# A Helical Minibinder for an ArnR1-like Winged Helix-Turn-Helix Protein

A surface that mixes charged and aromatic side chains poses an awkward problem: a partner must cover its nonpolar patches while replacing the water around any polar group it buries. The target here, an ArnR1-like winged helix-turn-helix domain-containing protein from a marine sediment metagenome, presented such a surface to a 94-residue minibinder. All structures were modeled, so every effect on binding should be read as a prediction.

Target sequence: MRDYLEHRSVENLVWHYQDALIRIKEGENATDLLPARVRRRLISLGIIRLGVGSPRSFVLTKKGREILAEETKDRIPGGPSPR

Starting binder: MSARARRLRARIRELLGELKRAMAGSPEEYEEGHDELDELVEAVVEAQVPEDEMTPAARRRARRRVVSLLFEAFDRRDPRLLEEVVERFLEEAA

Computed backbone of the complex, before any changes:
Amino acid sequence: MRDYLEHRSVENLVWHYQDALIRIKEGENATDLLPARVRRRLISLGIIRLGVGSPRSFVLTKKGREILAEETKDRIPGGPSPR
Amino acid sequence: MSARARRLRARIRELLGELKRAMAGSPEEYEEGHDELDELVEAVVEAQVPEDEMTPAARRRARRRVVSLLFEAFDRRDPRLLEEVVERFLEEAA
């Protein structure tokens, strides 16, 4: 079963792209923030999805918001982003 | 060098070869290379932190550093940079 490897992939992607994901959570356009390859993988892993509305934009899923919060819980408010 | 260290380095070289092919391949092959990238991260982390010093905090710190550098090289589609980063990590582990 690949659940362990999928979990590691999610952790790695969310940590590496955490600044972009935070900006997407705040309403910025994922197309401007992430390459298409990364967007497709985040969709495949259930981290982002295409939202409703016009124009449509990507939004974080519930899973995505929860994992982002976990990966960023040690972040100092107002401090430098871990990169 | 121990037999374990020798096997780990051989696995890392194998994953490097697969990733270089993915980076030169079709868009589909490049996307599929993320699986090998995640495996390479794990292998490099195991090389970086001695088994008897592997705590959850040490693993997390090593992973975050390794991901930052390997993902950047992969995102740039730069196989030479990817190889240089891996070799630097292996030199640090020696």

The site was largely helical. Binder helix 2 faced the target's R8, S9, N12, R37, R40 and R41, while helix 3 ran past target E11, N12, L13, W15, H16, Y17 and E71. Each mutant was built on and compared with the reference, the best design up to that point. All mutations refer to the binder.

## Y30H/R63L

Predicted affinity fell sharply with Y30H/R63L. In the starting design, Y30 on helix 2 lay against target R37, and R63 on helix 3 formed salt bridges with target E11 and E71. Histidine offers a smaller ring and leucine cannot pair with a carboxylate, but the mutant could not be placed reliably on the target, and either mutation could have been responsible.

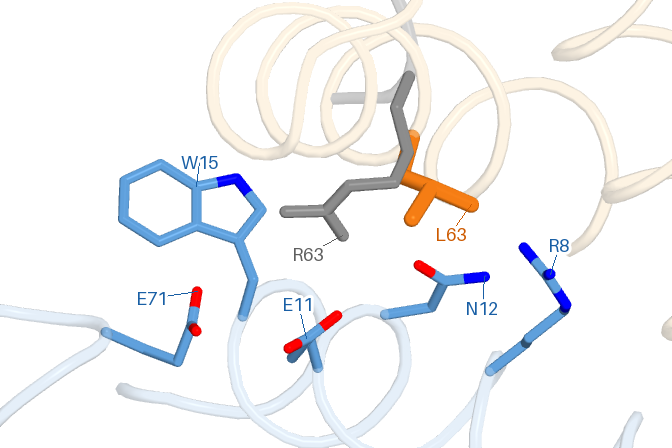
R63L beside target R8, E11, N12, W15 and E71, with the old side chain gray, the new one orange and target residues blue. Throughout, dashed lines are the polar contacts of just the one model drawn; the text goes by what most predictions agree on, which may be fewer bonds.

## E31D/F71W

For E31D/F71W, the predicted effect was strongly negative. E31 on helix 2 had paired with target R40, while F71 on helix 3 had nestled against target N12, L13 and H16. The mutant gave no dependable model of the complex. A shorter acid may have fallen short of its partner, or the larger indole may have been crowded.

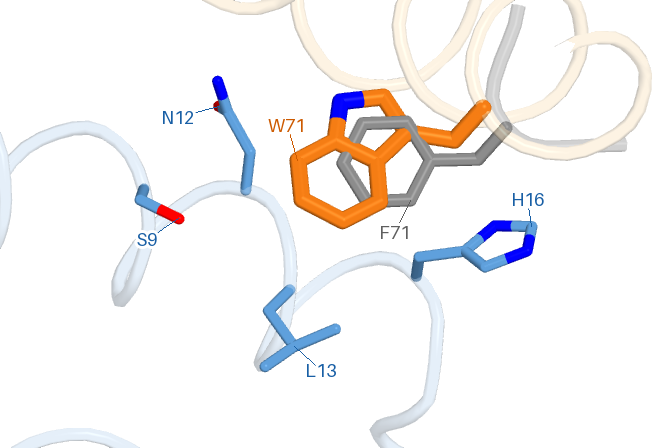
F71W with target S9, N12, L13 and H16.

## R59W

R59W was expected to reduce affinity greatly. Binder R59, on helix 3, sat near target R8, so removing its positive charge might have relieved a repulsion. Yet the mutant's position on the target became uncertain, and the original contact does not explain why.

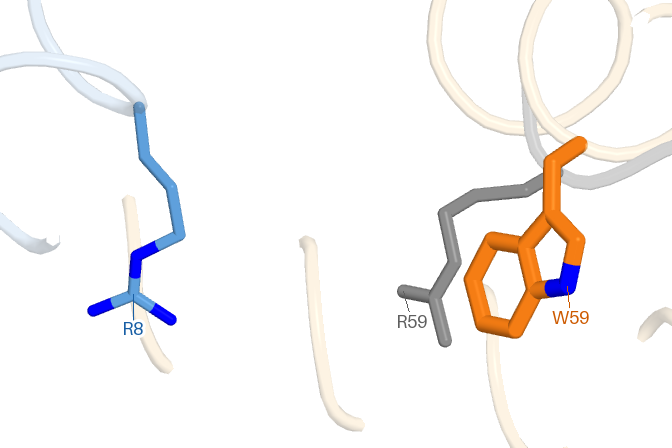
R59W near target R8.

## D75E

Predicted binding was weaker with D75E. On helix 3, the aspartate had hydrogen-bonded to target Y17 and formed a salt bridge with target R37. Glutamate bonded to both H16 and Y17 but no longer paired with R37, and binder E42 also lost its bridge to target R8. The extra methylene probably carried the charge out of register with R37.

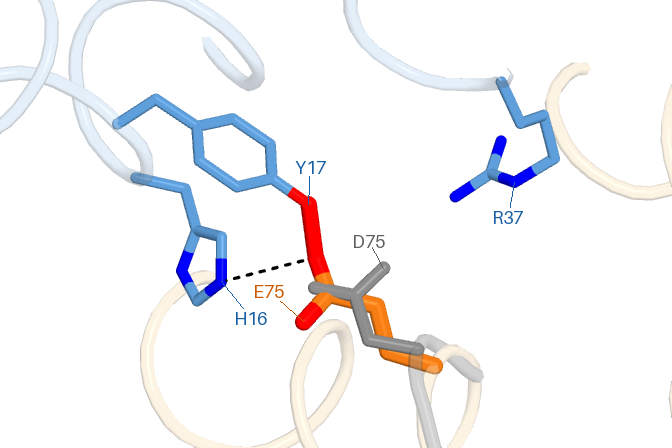
D75E among target H16, Y17 and R37.

## M23V/R64Q

With M23V/R64Q, predicted affinity rose, and the mutant became the reference. Position 23, on helix 1, made no lasting contact with the target as either residue. On helix 3, R64 had rested against target W15 and engaged target E71 through a salt bridge and a backbone hydrogen bond.

Q64 still touched W15 and bonded to the E71 backbone, replaced the salt bridge with a hydrogen bond, and added a backbone hydrogen bond with W15. An amide, able both to donate and to accept, plausibly suited this spot, although a contribution from M23V cannot be excluded.

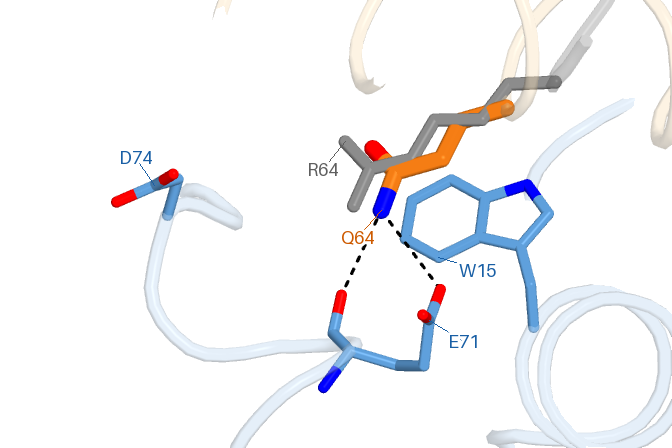
R64Q with target W15, E71 and D74.

## D75G

The predicted effect of D75G was large and negative. In the reference, D75 bonded to target H16 and Y17 and paired with target R37. Glycine retained none of this, and a new bridge from binder E31 to R37 evidently did not compensate. Glycine may also have loosened the helix, but together with D75E the result suggested a need for a precisely placed carboxylate.

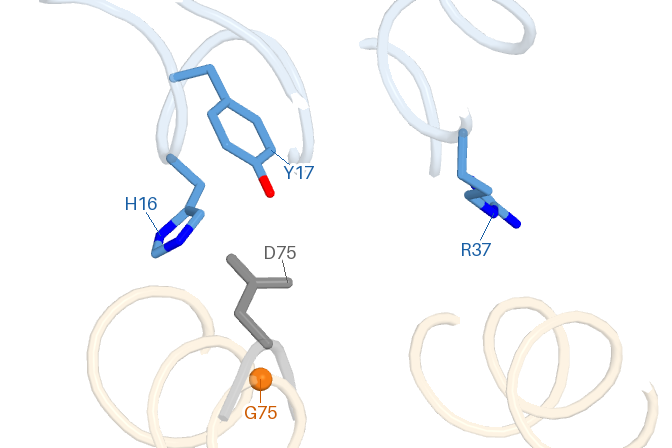
D75G beside target H16, Y17 and R37.

## R60K

R60K was expected to enhance affinity and was carried forward. Binder R60, on helix 3, had paired with target E70 while lying close to the positive K73. Lysine instead hydrogen-bonded to the backbone of E70, lay along E71 and formed a salt bridge with D74, in a target loop. Its compact ammonium group apparently fitted among these oxygens while avoiding K73.

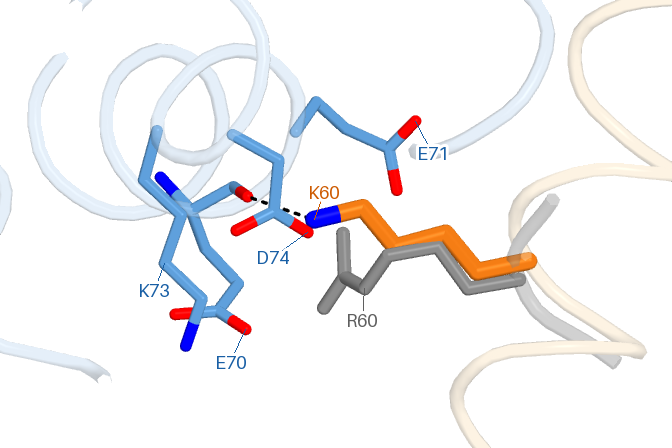
R60K among target E70, E71, K73 and D74.

## D38G/E42I

D38G/E42I lowered predicted affinity. Both positions lie on helix 2, where D38 had hydrogen-bonded to target S9 and N12 and E42 had paired with target R8. Glycine lost those bonds, and isoleucine only grazed N12. Binder E39 took over the bridge to R8, which points tentatively to D38 as the costlier loss.

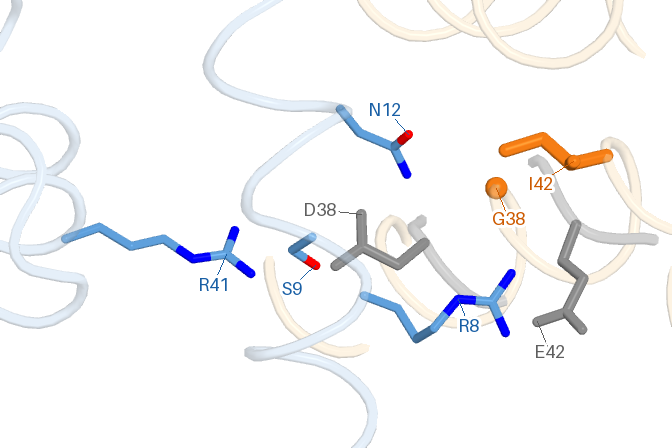
D38G/E42I with target R8, S9, N12 and R41.

## D38S/K60Y

Predicted binding was much weaker for D38S/K60Y, and the modeled complex was too uncertain to yield contacts. Serine is shorter than the aspartate that had reached target S9 and N12, and tyrosine lacks the charge with which K60 had engaged target D74. Each mutation threatened a separate polar anchor, so their effects could not be told apart.

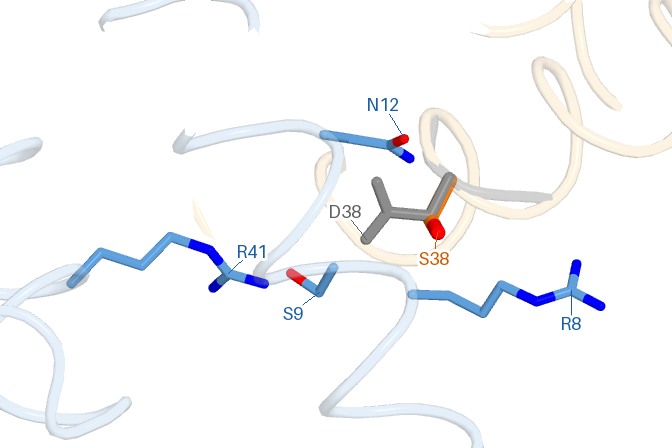
D38S, laid onto the earlier design's pose, with target R8, S9, N12 and R41.

## H34N

H34N produced a steep fall in predicted affinity. Binder H34, on helix 2, had leaned against target R41. Asparagine touched both R37 and R41 and hydrogen-bonded to R37, so the local contacts do not account for the result. On helix 3, however, K60 and Q64 lost their backbone hydrogen bonds with the target, suggesting that the binder had shifted unfavorably.

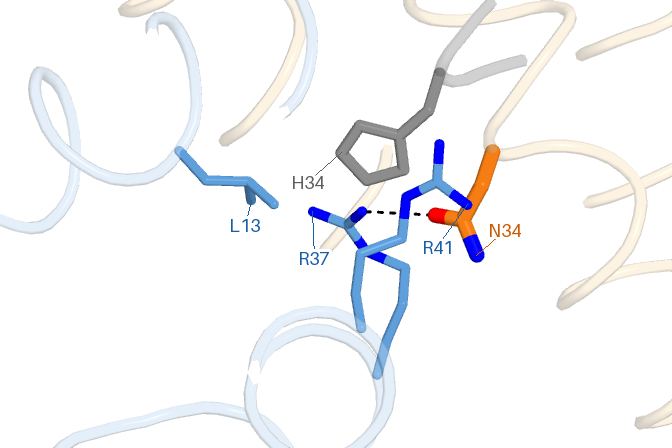
H34N beside target L13, R37 and R41.

## Q64F

With Q64F, predicted affinity dropped markedly, and no trustworthy binding arrangement emerged. A phenyl ring might in principle stack on target W15, but it cannot make the side-chain hydrogen bonds that glutamine or arginine had offered target E71. Lost polarity, added bulk or both probably mattered.

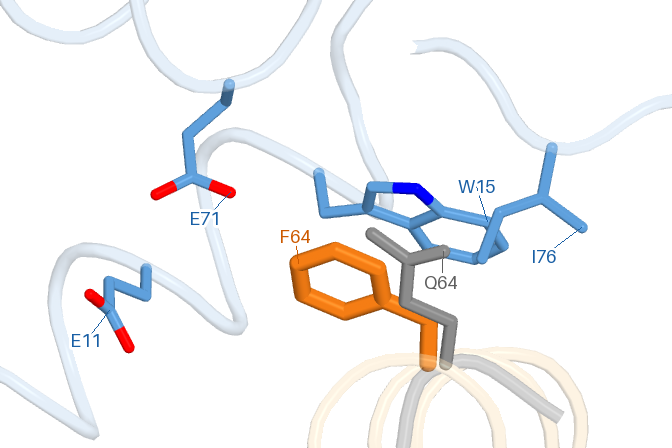
Q64F with target E11, W15, E71 and I76.

## D38E/E72Y

The predicted effect of D38E/E72Y was negative. E38 preserved the hydrogen bonds to target S9 and N12, and position 72, on helix 3, only brushed target H16 before and after. Elsewhere, binder E42 lost target R8, and K60 and Q64 lost their bonds to the backbones of target E70 and E71. The longer acid may have displaced the binder, though E72Y was not tested separately.

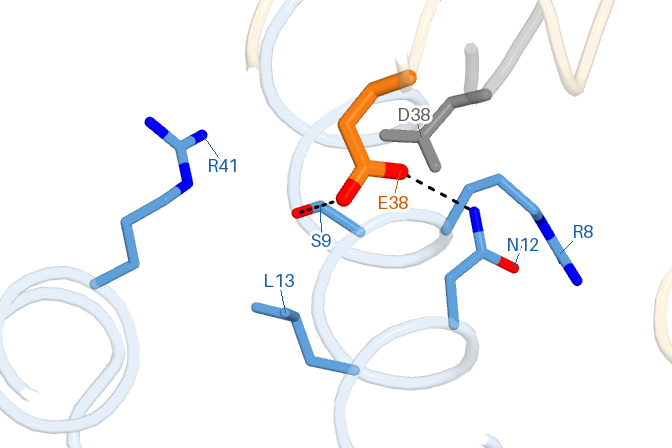
D38E among target R8, S9, N12, L13 and R41.

## H34W/V67I

H34W/V67I was expected to reduce affinity substantially. Where histidine had touched only target R41, W34 also covered L13, R37 and V38. On helix 3, I67 extended valine's contacts with target N12 and W15 to H16. Meanwhile, binder Q64 lost its hydrogen bonds to target E71, and K60 its bond to the E70 backbone. Added bulk at one or both positions may have pried this polar edge apart.

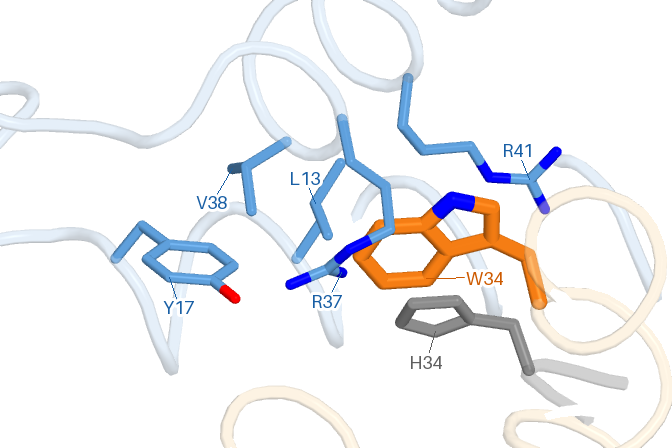
H34W with target L13, Y17, R37, V38 and R41.

## D35R/E42Q

Predicted affinity was essentially unchanged by D35R/E42Q, and the reference stood. On helix 2, D35 had only skimmed target R41, while E42 had paired with target R8. Neither replacement kept a persistent contact, suggesting that these acids contributed little in this design.

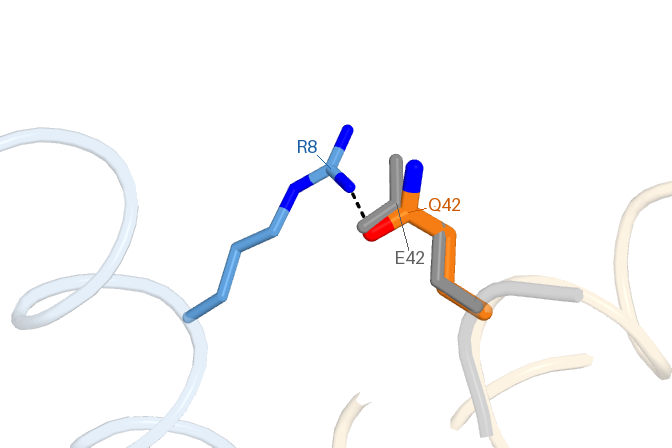
E42Q near target R8.

## H34W/L81R

Predicted binding was stronger with H34W/L81R, which became the reference. W34 again spread across target L13, R37, V38 and R41, where a broad indole could cover both aliphatic side chains and arginine stems. Position 81, on helix 4, stayed clear of the target. Binder E31 gained a bridge to target R40, and R63 lost a hydrogen bond to target N12.

This time, with V67 retained, the hydrogen bonds of K60 and Q64 survived. That implicates V67I in the earlier loss and makes W34 the likely source of the gain, although an indirect effect of L81R remains possible.

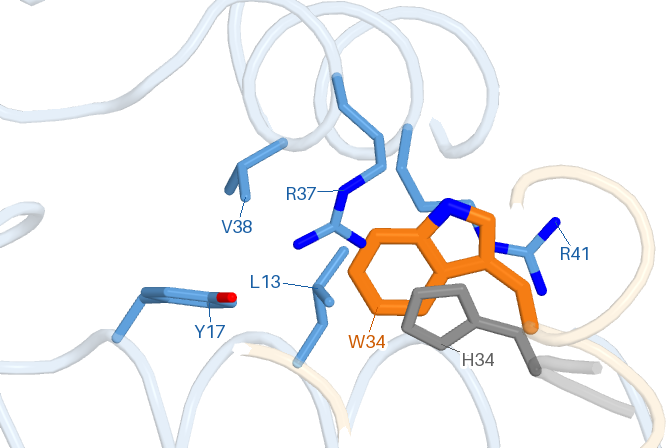
H34W among target L13, Y17, R37, V38 and R41.

## V41L

V41L caused predicted affinity to fall. Either side chain at this helix 2 position made only glancing contact with target N12. Binder S68 and F71 gained contacts with target W15 and Y17, respectively, but D38 lost its hydrogen bond to N12 and K60 its bond to the target's E70 backbone. The longer leucine may have nudged these polar groups out of alignment.

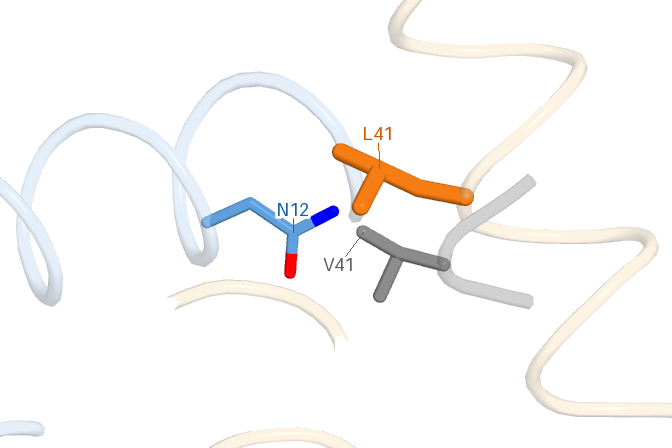
V41L beside target N12.

## What the predictions favor

The best design carried M23V/H34W/R60K/R64Q/L81R. Its interface was modeled with confidence, and its predicted binding was much stronger than that of the starting design.

Final binder: MSARARRLRARIRELLGELKRAVAGSPEEYEEGWDELDELVEAVVEAQVPEDEMTPAARKRARQRVVSLLFEAFDRRDPRRLEEVVERFLEEAA

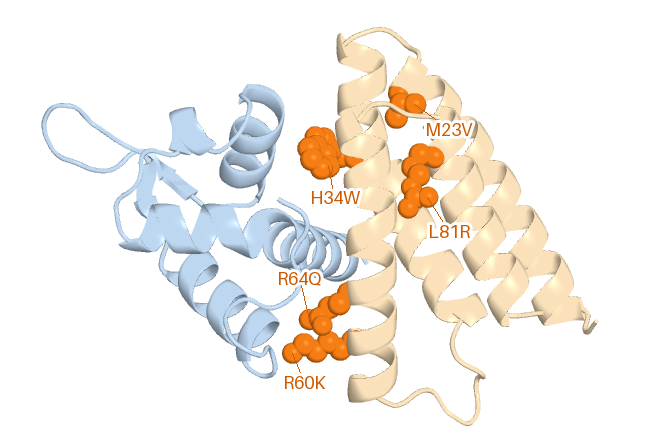
The whole final complex, with the target pale blue, the binder pale orange and side chains that differ from the start as orange spheres.

The predictions favored a snug nonpolar center bordered by well-placed polar groups. In the binder, the center comprised a large aromatic at 34 over target L13, R37, V38 and R41, phenylalanine at 71 against N12, L13 and H16, and a compact valine at 67 against N12 and W15.

Around it, aspartate was preferred at binder position 75, meeting target H16, Y17 and R37. The same acid appeared to suit 38, meeting S9, N12 and R41, although that position was only changed alongside others. At the target's acidic edge, the models favored lysine at 60 and glutamine at 64, both hydrogen-bonded to its backbone. Binder Y30, E31 and R63 also contributed contacts, but their individual importance was unresolved, while the acids at 35 and 42 seemed dispensable.

The predictions argued against lengthening or removing the acid at 75, asparagine at 34, tryptophan at 59, phenylalanine at 64, and extra bulk at 41 and probably 67. New contacts repeatedly accompanied weaker predicted binding when the hydrogen bonds to the target's E70 and E71 backbone were lost, so the favored design filled the center while keeping that edge intact.